The target was a YhbY family RNA-binding protein from Clostridia, and the binder was a 115-residue nanobody, numbered here sequentially along its chain.

Target: MITGKKRARLRAMANGIRPVVNIGKDGINETVLASIEDALEARELIKINVMENSPISIKDAIDLITEKLKAEPIQVIGKRFVIYRRSTRKPRIEV

Starting nanobody: QVQLQESGGGLVQPGGSLRLSCAASGSLFRIYSLGWYRQPPGKQREWVATILTSGKAIYADSVKGRFAISRDNAKNTVYLQMNDLKPEDTAVYYCNAGRGRDISWGQGTQVTVSS

Co-folded model of the target and the binder:
């Protein structure tokens, strides 16, 4: 669990990042999960886009991904959301 | 680490029903997010349904209203009730359990829907 100050800093950082994963017509399949896992380890703070043709709502996608991958939900804007998880191999964000 | 074994697949006519089961062994079952995925012939594995540790069920749009996921923590088992089956539901169905980087897959059970 992250503190209020840590969460506020992560939200500020999230404004400046681009989406690195798209959730499209195939939903959150094995390939998408692997991409999100890799992105979390590489970047810790990532933005994910839920495309219009996706079979899952943004709220359900957030719930699924954050619970399954033990990531913190940080921000939701439109069809995009930001999650955070500290990297085990190469922590990069001091929060 | 969780080991998963699916069962309940088979051949069924369109409009029919099947109930898939996934038995878990090893680690504490109740702390895992559980789900079902399927791999249609010649396609990538796709998400079908997830049941969170809270008990909240989340479904892909294509199966909403026809499929129901449930979990029985006392029996370490997750179920997928599939009703009103269609030929496009034909696939190998896989059980999945996840907690952070601890992600486990079963070996799969074949579901075939043909007229």
């Amino acid at each position: 669990m992250i503190t209020g100050k840590k969460r506020a800093r992560l939200r500020a950082m999230a404004n400046g990042i681009r989406p690195v994963v798209n959730i499209g017509k195939d939903g959150i399949n094995e390939t998408v999960l692997a991409s999100i896992e890799d992105a979390l380890e590489a970047r810790e703070l990532i933005k994910i886009n839920v495309m219009e043709n996706s079979p899952i709502s943004i709220k359900d996608a957030i719930d699924l991904i954050t619970e399954k991958l033990k990531a913190e939900p940080i921000q939701v804007i439109g069809k995009r959301f930001v999650i955070y998880r500290r990297s085990t191999r190469k922590p990069r964000i001091e929060v | 680490q969780v080991q998963l074994q699916e069962s309940g697949g088979g051949l069924v006519q369109p409009g029919g029903s099947l109930r898939l089961s996934c038995a878990a062994s090893g680690s504490l079952f109740r702390i895992y997010s559980l789900g079902w995925y399927r791999q249609p012939p010649g396609k990538q594995r796709e998400w079908v349904a997830t049941i969170l540790t809270s008990g909240k069920a989340i479904y892909a749009d294509s199966v909403k209203g026809r499929f129901a996921i449930s979990r029985d923590n006392a029996k370490n088992t997750v179920y997928l009730q599939m009703n009103d089956l269609k030929p496009e539901d034909t696939a190998v169905y896989y059980c999945n359990a996840g907690r952070g980087r601890d992600i486990s897959w079963g070996q799969g059970t074949q579901v075939t829907v043909s007229s």

The site spanned two helical stretches of the target, E30 to D38 and D60 to L69, and the loops at D26 to N29 and S54 to I56. It mixed acidic side chains with hydrophobic ones such as L33 and L64, and included the basic K68.

All structures were computed, and each change in binding reflects how a prediction model judged the interface, with nothing measured. Every replacement was made in the nanobody, on the best design so far (the working design).

## Mutant 1: I58T

I58T put a smaller, polar residue into CDR2. The starting nanobody had no reliable pose, so I58 had no assignable partner. Predicted affinity was lower. The mutant could not be placed either, leaving no structural explanation.

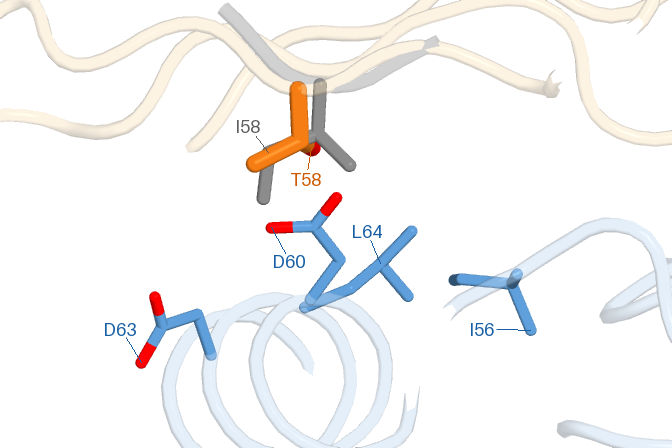
I58T near target I56, D60, D63 and L64, with the old side chain gray, the new one orange and target residues blue. Here and below, any dashes link polar atoms that lie close in one sampled model; the text goes by what most predictions agree on, which may be fewer bonds.

## Mutant 2: R101P and I103S

R101P and I103S removed a charge and a hydrophobic side chain from CDR3, neither with known contacts. The pair was predicted to be harmful. The pose remained uncertain, and the two effects could not be separated.

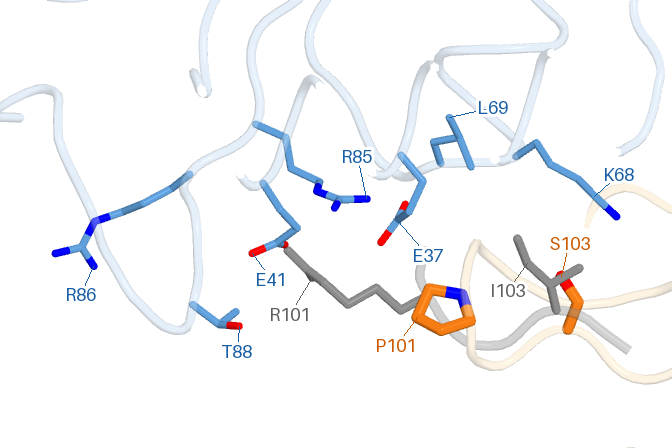
R101P and I103S with nearby target residues, including E37, K68 and L69.

## Mutant 3: R99P

R99P exchanged another CDR3 arginine, also without assignable contacts, for proline. This mutant was expected to be a stronger binder and became the working design. A credible pose emerged, with P99 just grazing target K68. Proline may have stiffened the loop, or helped by removing a positive charge near target lysines.

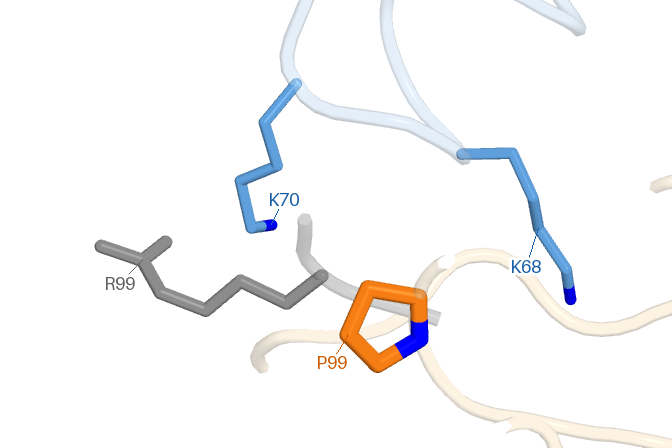
R99P beside target K68 and K70.

## Mutant 4: Y59V

Y59V shrank a CDR2 residue that only brushed target P55. Predicted affinity rose, and the replacement was kept.

V59 made the same faint contact, so the benefit was probably indirect. Nanobody W47 now packed on target G27 and nanobody L52 on target D63. However, nanobody Y37 lost its hydrogen bond to the target I28 backbone, and nanobody K56 approached the like-charged target K59.

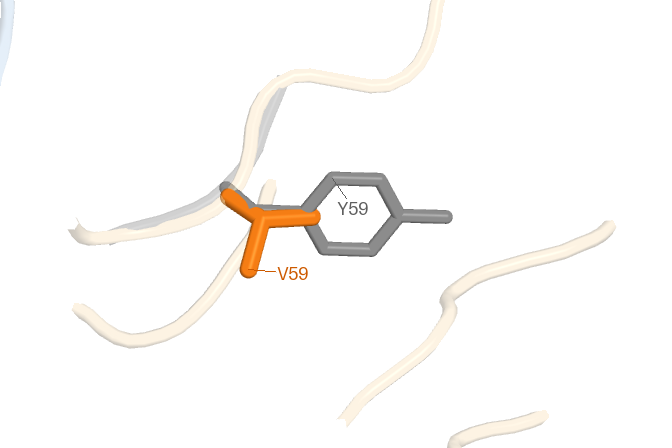
Y59V, with no target residue close enough to draw.

## Mutant 5: P99R

P99R restored arginine where proline had lightly touched target K68. Predicted affinity fell sharply.

R99 made a backbone hydrogen bond with target K68 but lay against the positive target K70. Despite gains elsewhere, framework R45 lost target N29 and E30, and framework E46 lost target D26. Charge repulsion or a looser loop could have shifted the nanobody.

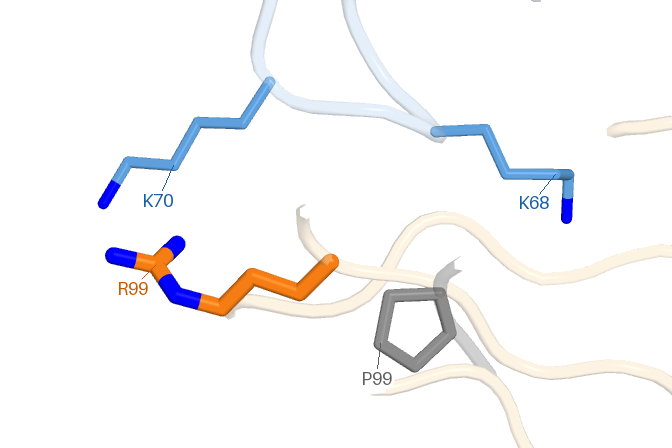
P99R beside target K68 and K70.

## Mutant 6: G100P

G100P replaced a CDR3 glycine whose backbone hydrogen-bonded to that of target K68. A weaker binder was expected.

P100 packed on target E37 and L69, but the hydrogen bond disappeared, as did framework contacts with target G27, N29 and E30. Proline lacks an amide hydrogen and restricts the backbone, so it probably could not adopt glycine's arrangement.

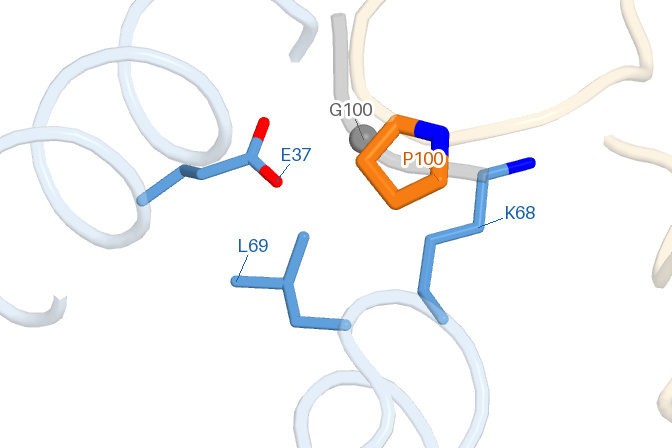
G100P among target E37, K68 and L69.

## Mutant 7: T50N

T50N altered a CDR2 residue that packed on target L64. It was predicted to be harmful.

N50 still touched that leucine, and nanobody Y37 regained its hydrogen bond, but framework R45 and E46 lost contacts with target N29, E30 and D26. Threonine's compact, partly nonpolar shape probably suited the leucine better than an amide did.

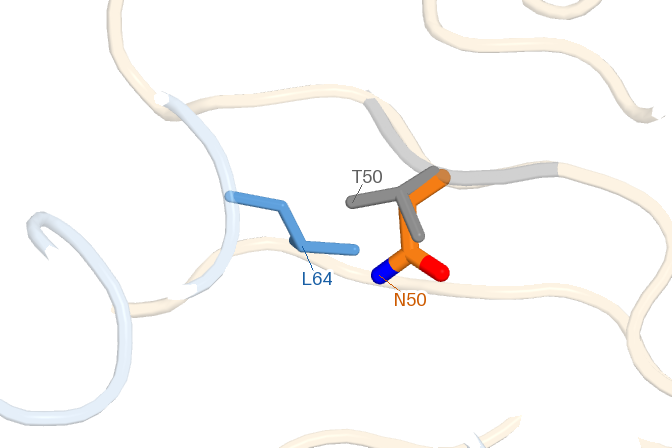
T50N against target L64.

## Mutant 8: L28I and I31L

L28I and I31L swapped isomers at CDR1 positions with no persistent target contact. The pair was predicted to be harmless, with affinity about unchanged, and was not kept. Neither new residue engaged the target, consistent with this loop lying outside the interface.

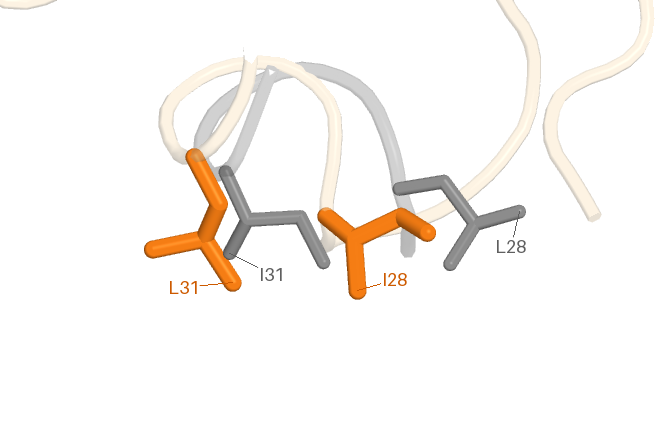
L28I and I31L, with no target residue near enough to show.

## Mutant 9: K56H

K56H replaced a CDR2 lysine that formed salt bridges with target D60 and D63 while lying near target K59. Predicted affinity was much lower, and no dependable pose remained. Histidine, shorter and mostly neutral, presumably could not pair with the aspartates, whose attraction seemed to outweigh repulsion from the nearby lysine.

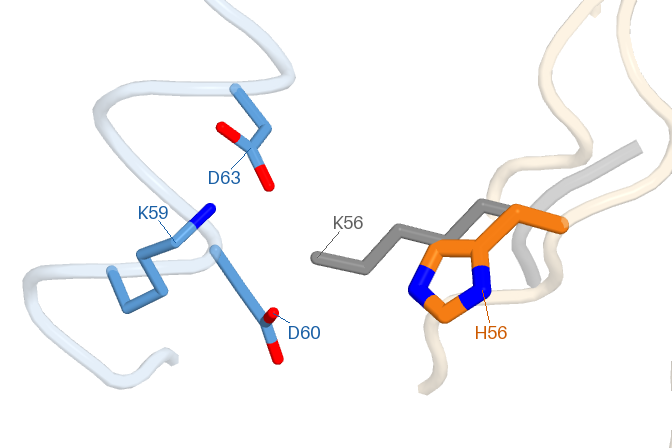
K56H near target K59, D60 and D63, with the mutant laid onto the earlier design's pose.

## Mutant 10: I31L and I103D

I31L was combined with I103D in CDR3. I31 had no lasting contact, while I103 packed on target K68. The result was expected to be a far weaker binder.

D103 formed a salt bridge with target K68, and L31 grazed target K70. Framework Y37 and R45, however, lost contacts with target N29 and E30. That loss may have outweighed the new charge pair, though neither replacement alone could be blamed.

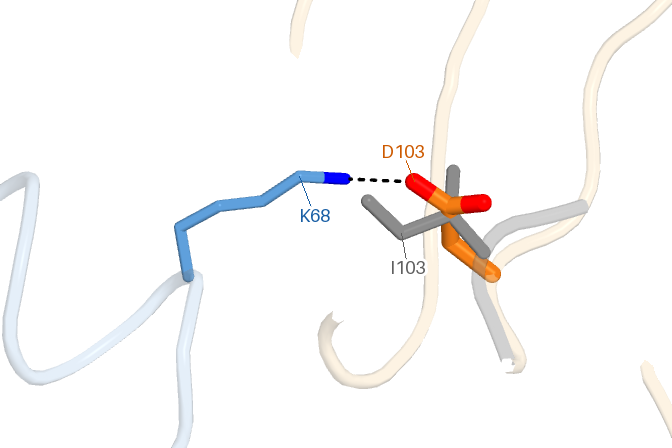
I103D beside target K68, with the old binder laid onto the new pose.

## Mutant 11: L52I

L52I moved the branch point of a CDR2 side chain that packed on target D63 and E67. It was predicted to be very harmful. The model no longer found a convincing pose, suggesting that the fit against this helix depended on leucine's shape as well as its hydrophobicity.

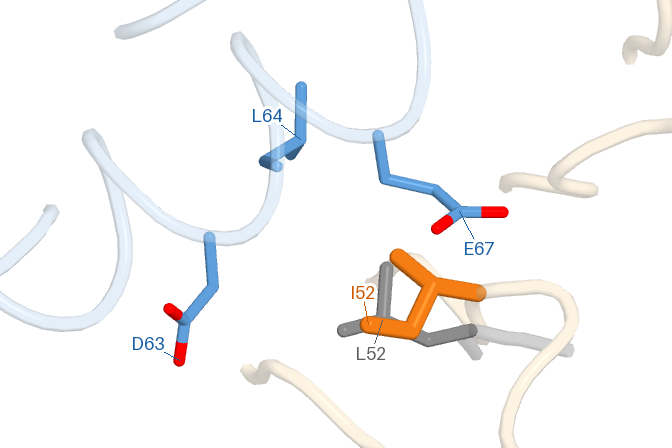
L52I near target D63, L64 and E67.

## Mutant 12: L34V and I103D

L34V shortened a CDR1 residue with no regular target contact, while I103D again replaced the isoleucine resting on target K68. Predicted affinity was higher, and both entered the working design.

V34 stayed clear of the target, and D103 formed a salt bridge with target K68. Backbone hydrogen bonds from nanobody G100 to target K68 and from nanobody R101 to target E37 were lost. Unlike in mutant 10, the framework contacts survived. The same salt bridge had thus accompanied opposite outcomes and could not take the credit alone.

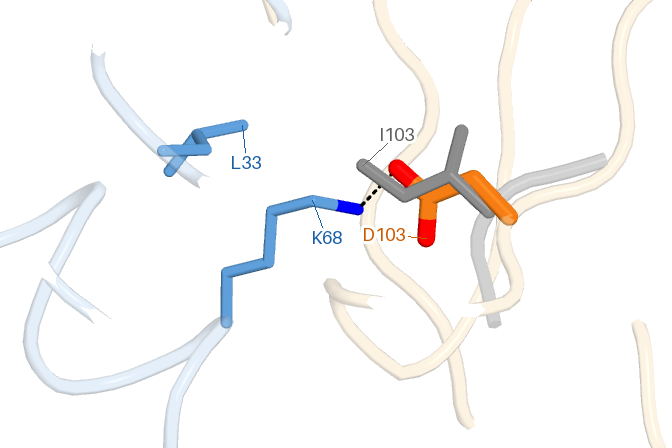
I103D near target L33 and K68.

## Mutant 13: I58R and G100Y

I58R and G100Y introduced large side chains. I58 had packed on target I56 and D60, whereas G100 now only skimmed target K68 and L69. A much weaker binder was expected, and the pose became uncertain. Lost hydrophobic packing in CDR2 or crowding in CDR3 could have been responsible.

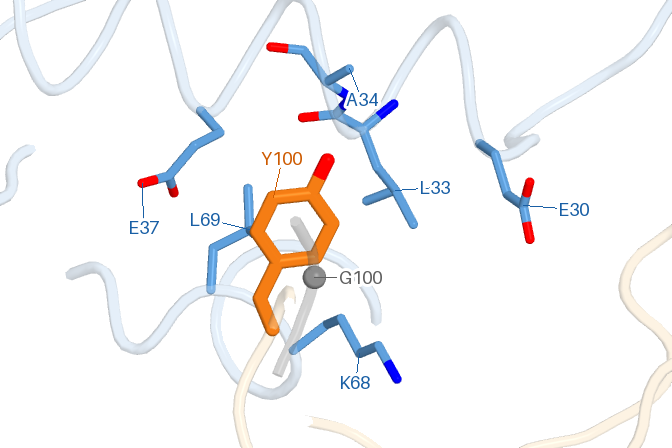
G100Y among target residues including L33, E37, K68 and L69.

## Mutant 14: L52I

L52I was tried on the updated working design, where leucine still lay against target D63 and E67. Predicted affinity dropped, though less steeply than before. I52 kept target E67 but lost D63, again suggesting that branching nearer the backbone fitted poorly.

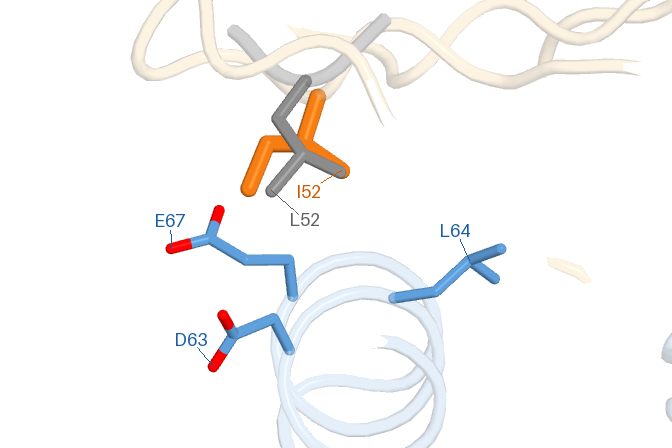
L52I alongside target D63, L64 and E67.

## Mutant 15: T50W

T50W greatly enlarged the threonine that rested on target L64. The replacement was predicted to be harmful. W50 reached target I28, N29, E30 and L33 as well as L64, but in a different pose. The indole probably did not fit the original arrangement, and its wider contact did not compensate.

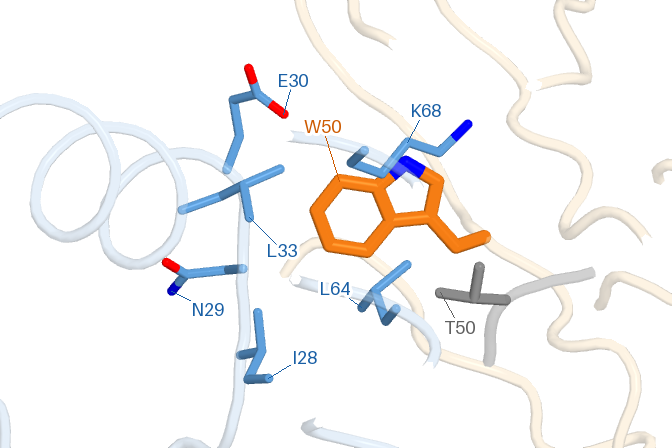
T50W among target residues including I28, N29, E30, L33 and L64.

## Mutant 16: L52F

L52F put an aromatic ring where leucine met target D63 and E67. Predicted affinity was far lower. No trustworthy pose was found, perhaps because the rigid ring could not follow the helix surface as leucine had.

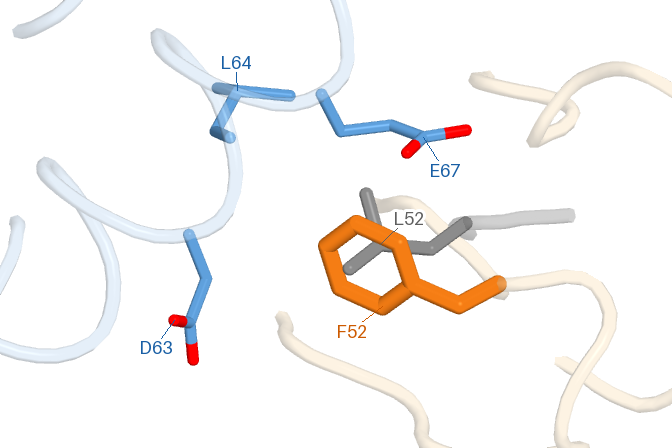
L52F near target D63, L64 and E67.

## Mutant 17: L52M and G100F

L52M replaced the leucine on target D63 and E67, and G100F the glycine grazing target K68 and L69. Together they were predicted to be strongly harmful.

M52 preserved leucine's contacts, and F100 packed on target L33, A34, E37, K68 and L69. Meanwhile, framework R45 and W47 lost their packing on target E30 and G27. The ring may have levered the framework away, although methionine's contribution was not isolated.

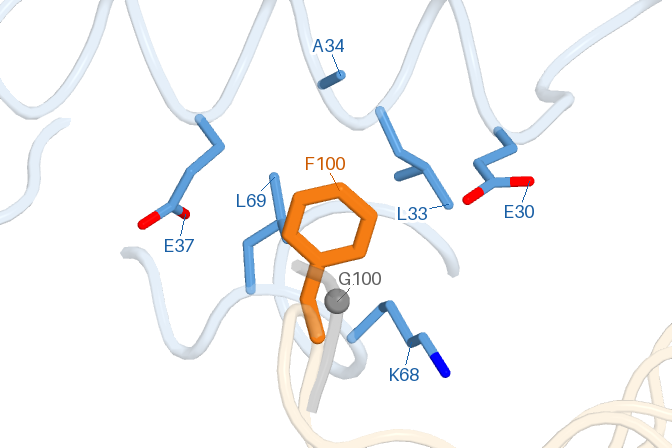
G100F among target residues including L33, A34, E37, K68 and L69.

## What the predictions favored

The best design was mutant 12, carrying L34V, Y59V, R99P and I103D. Its predicted affinity was far higher than that of the starting nanobody, and its interface was modelled with moderate confidence.

Final nanobody: QVQLQESGGGLVQPGGSLRLSCAASGSLFRIYSVGWYRQPPGKQREWVATILTSGKAIVADSVKGRFAISRDNAKNTVYLQMNDLKPEDTAVYYCNAGPGRDDSWGQGTQVTVSS

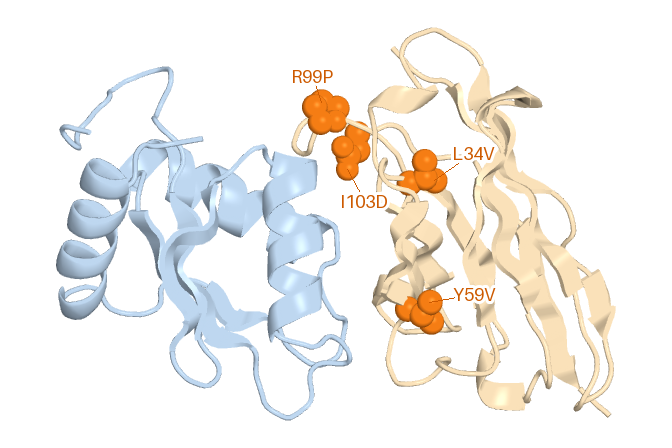
The final complex, with the target pale blue, the nanobody pale orange and side chains differing from the start as orange spheres.

The framework carried much of this interface. Nanobody Y37, R45, W47 and W105 covered target D26 to E30, with R45 forming a salt bridge to E30. Nanobody W47, A60 and D61 also met target P55. These positions were never varied, but lost contacts at R45 repeatedly accompanied lower predicted affinity.

In CDR2, the predictions favored lysine at 56 for target D60 and D63, leucine at 52 against target D63 and E67, and compact threonine at 50 on target L64. Valine was preferred to tyrosine at 59. Nanobody T53 hydrogen-bonded to target E67, and nanobody I58 packed on target I56 and D60.

In CDR3, they favored proline at 99 and glycine at 100, with R101 pairing with target D38. Aspartate at 103 complemented target K68, but was favored only alongside L34V.

The changes to avoid were arginine at 99, histidine at 56, reshaping the side chain at 50 or 52, and probably any added bulk at 100. New local contacts generally did not help when they came at the cost of the framework's hold on the target.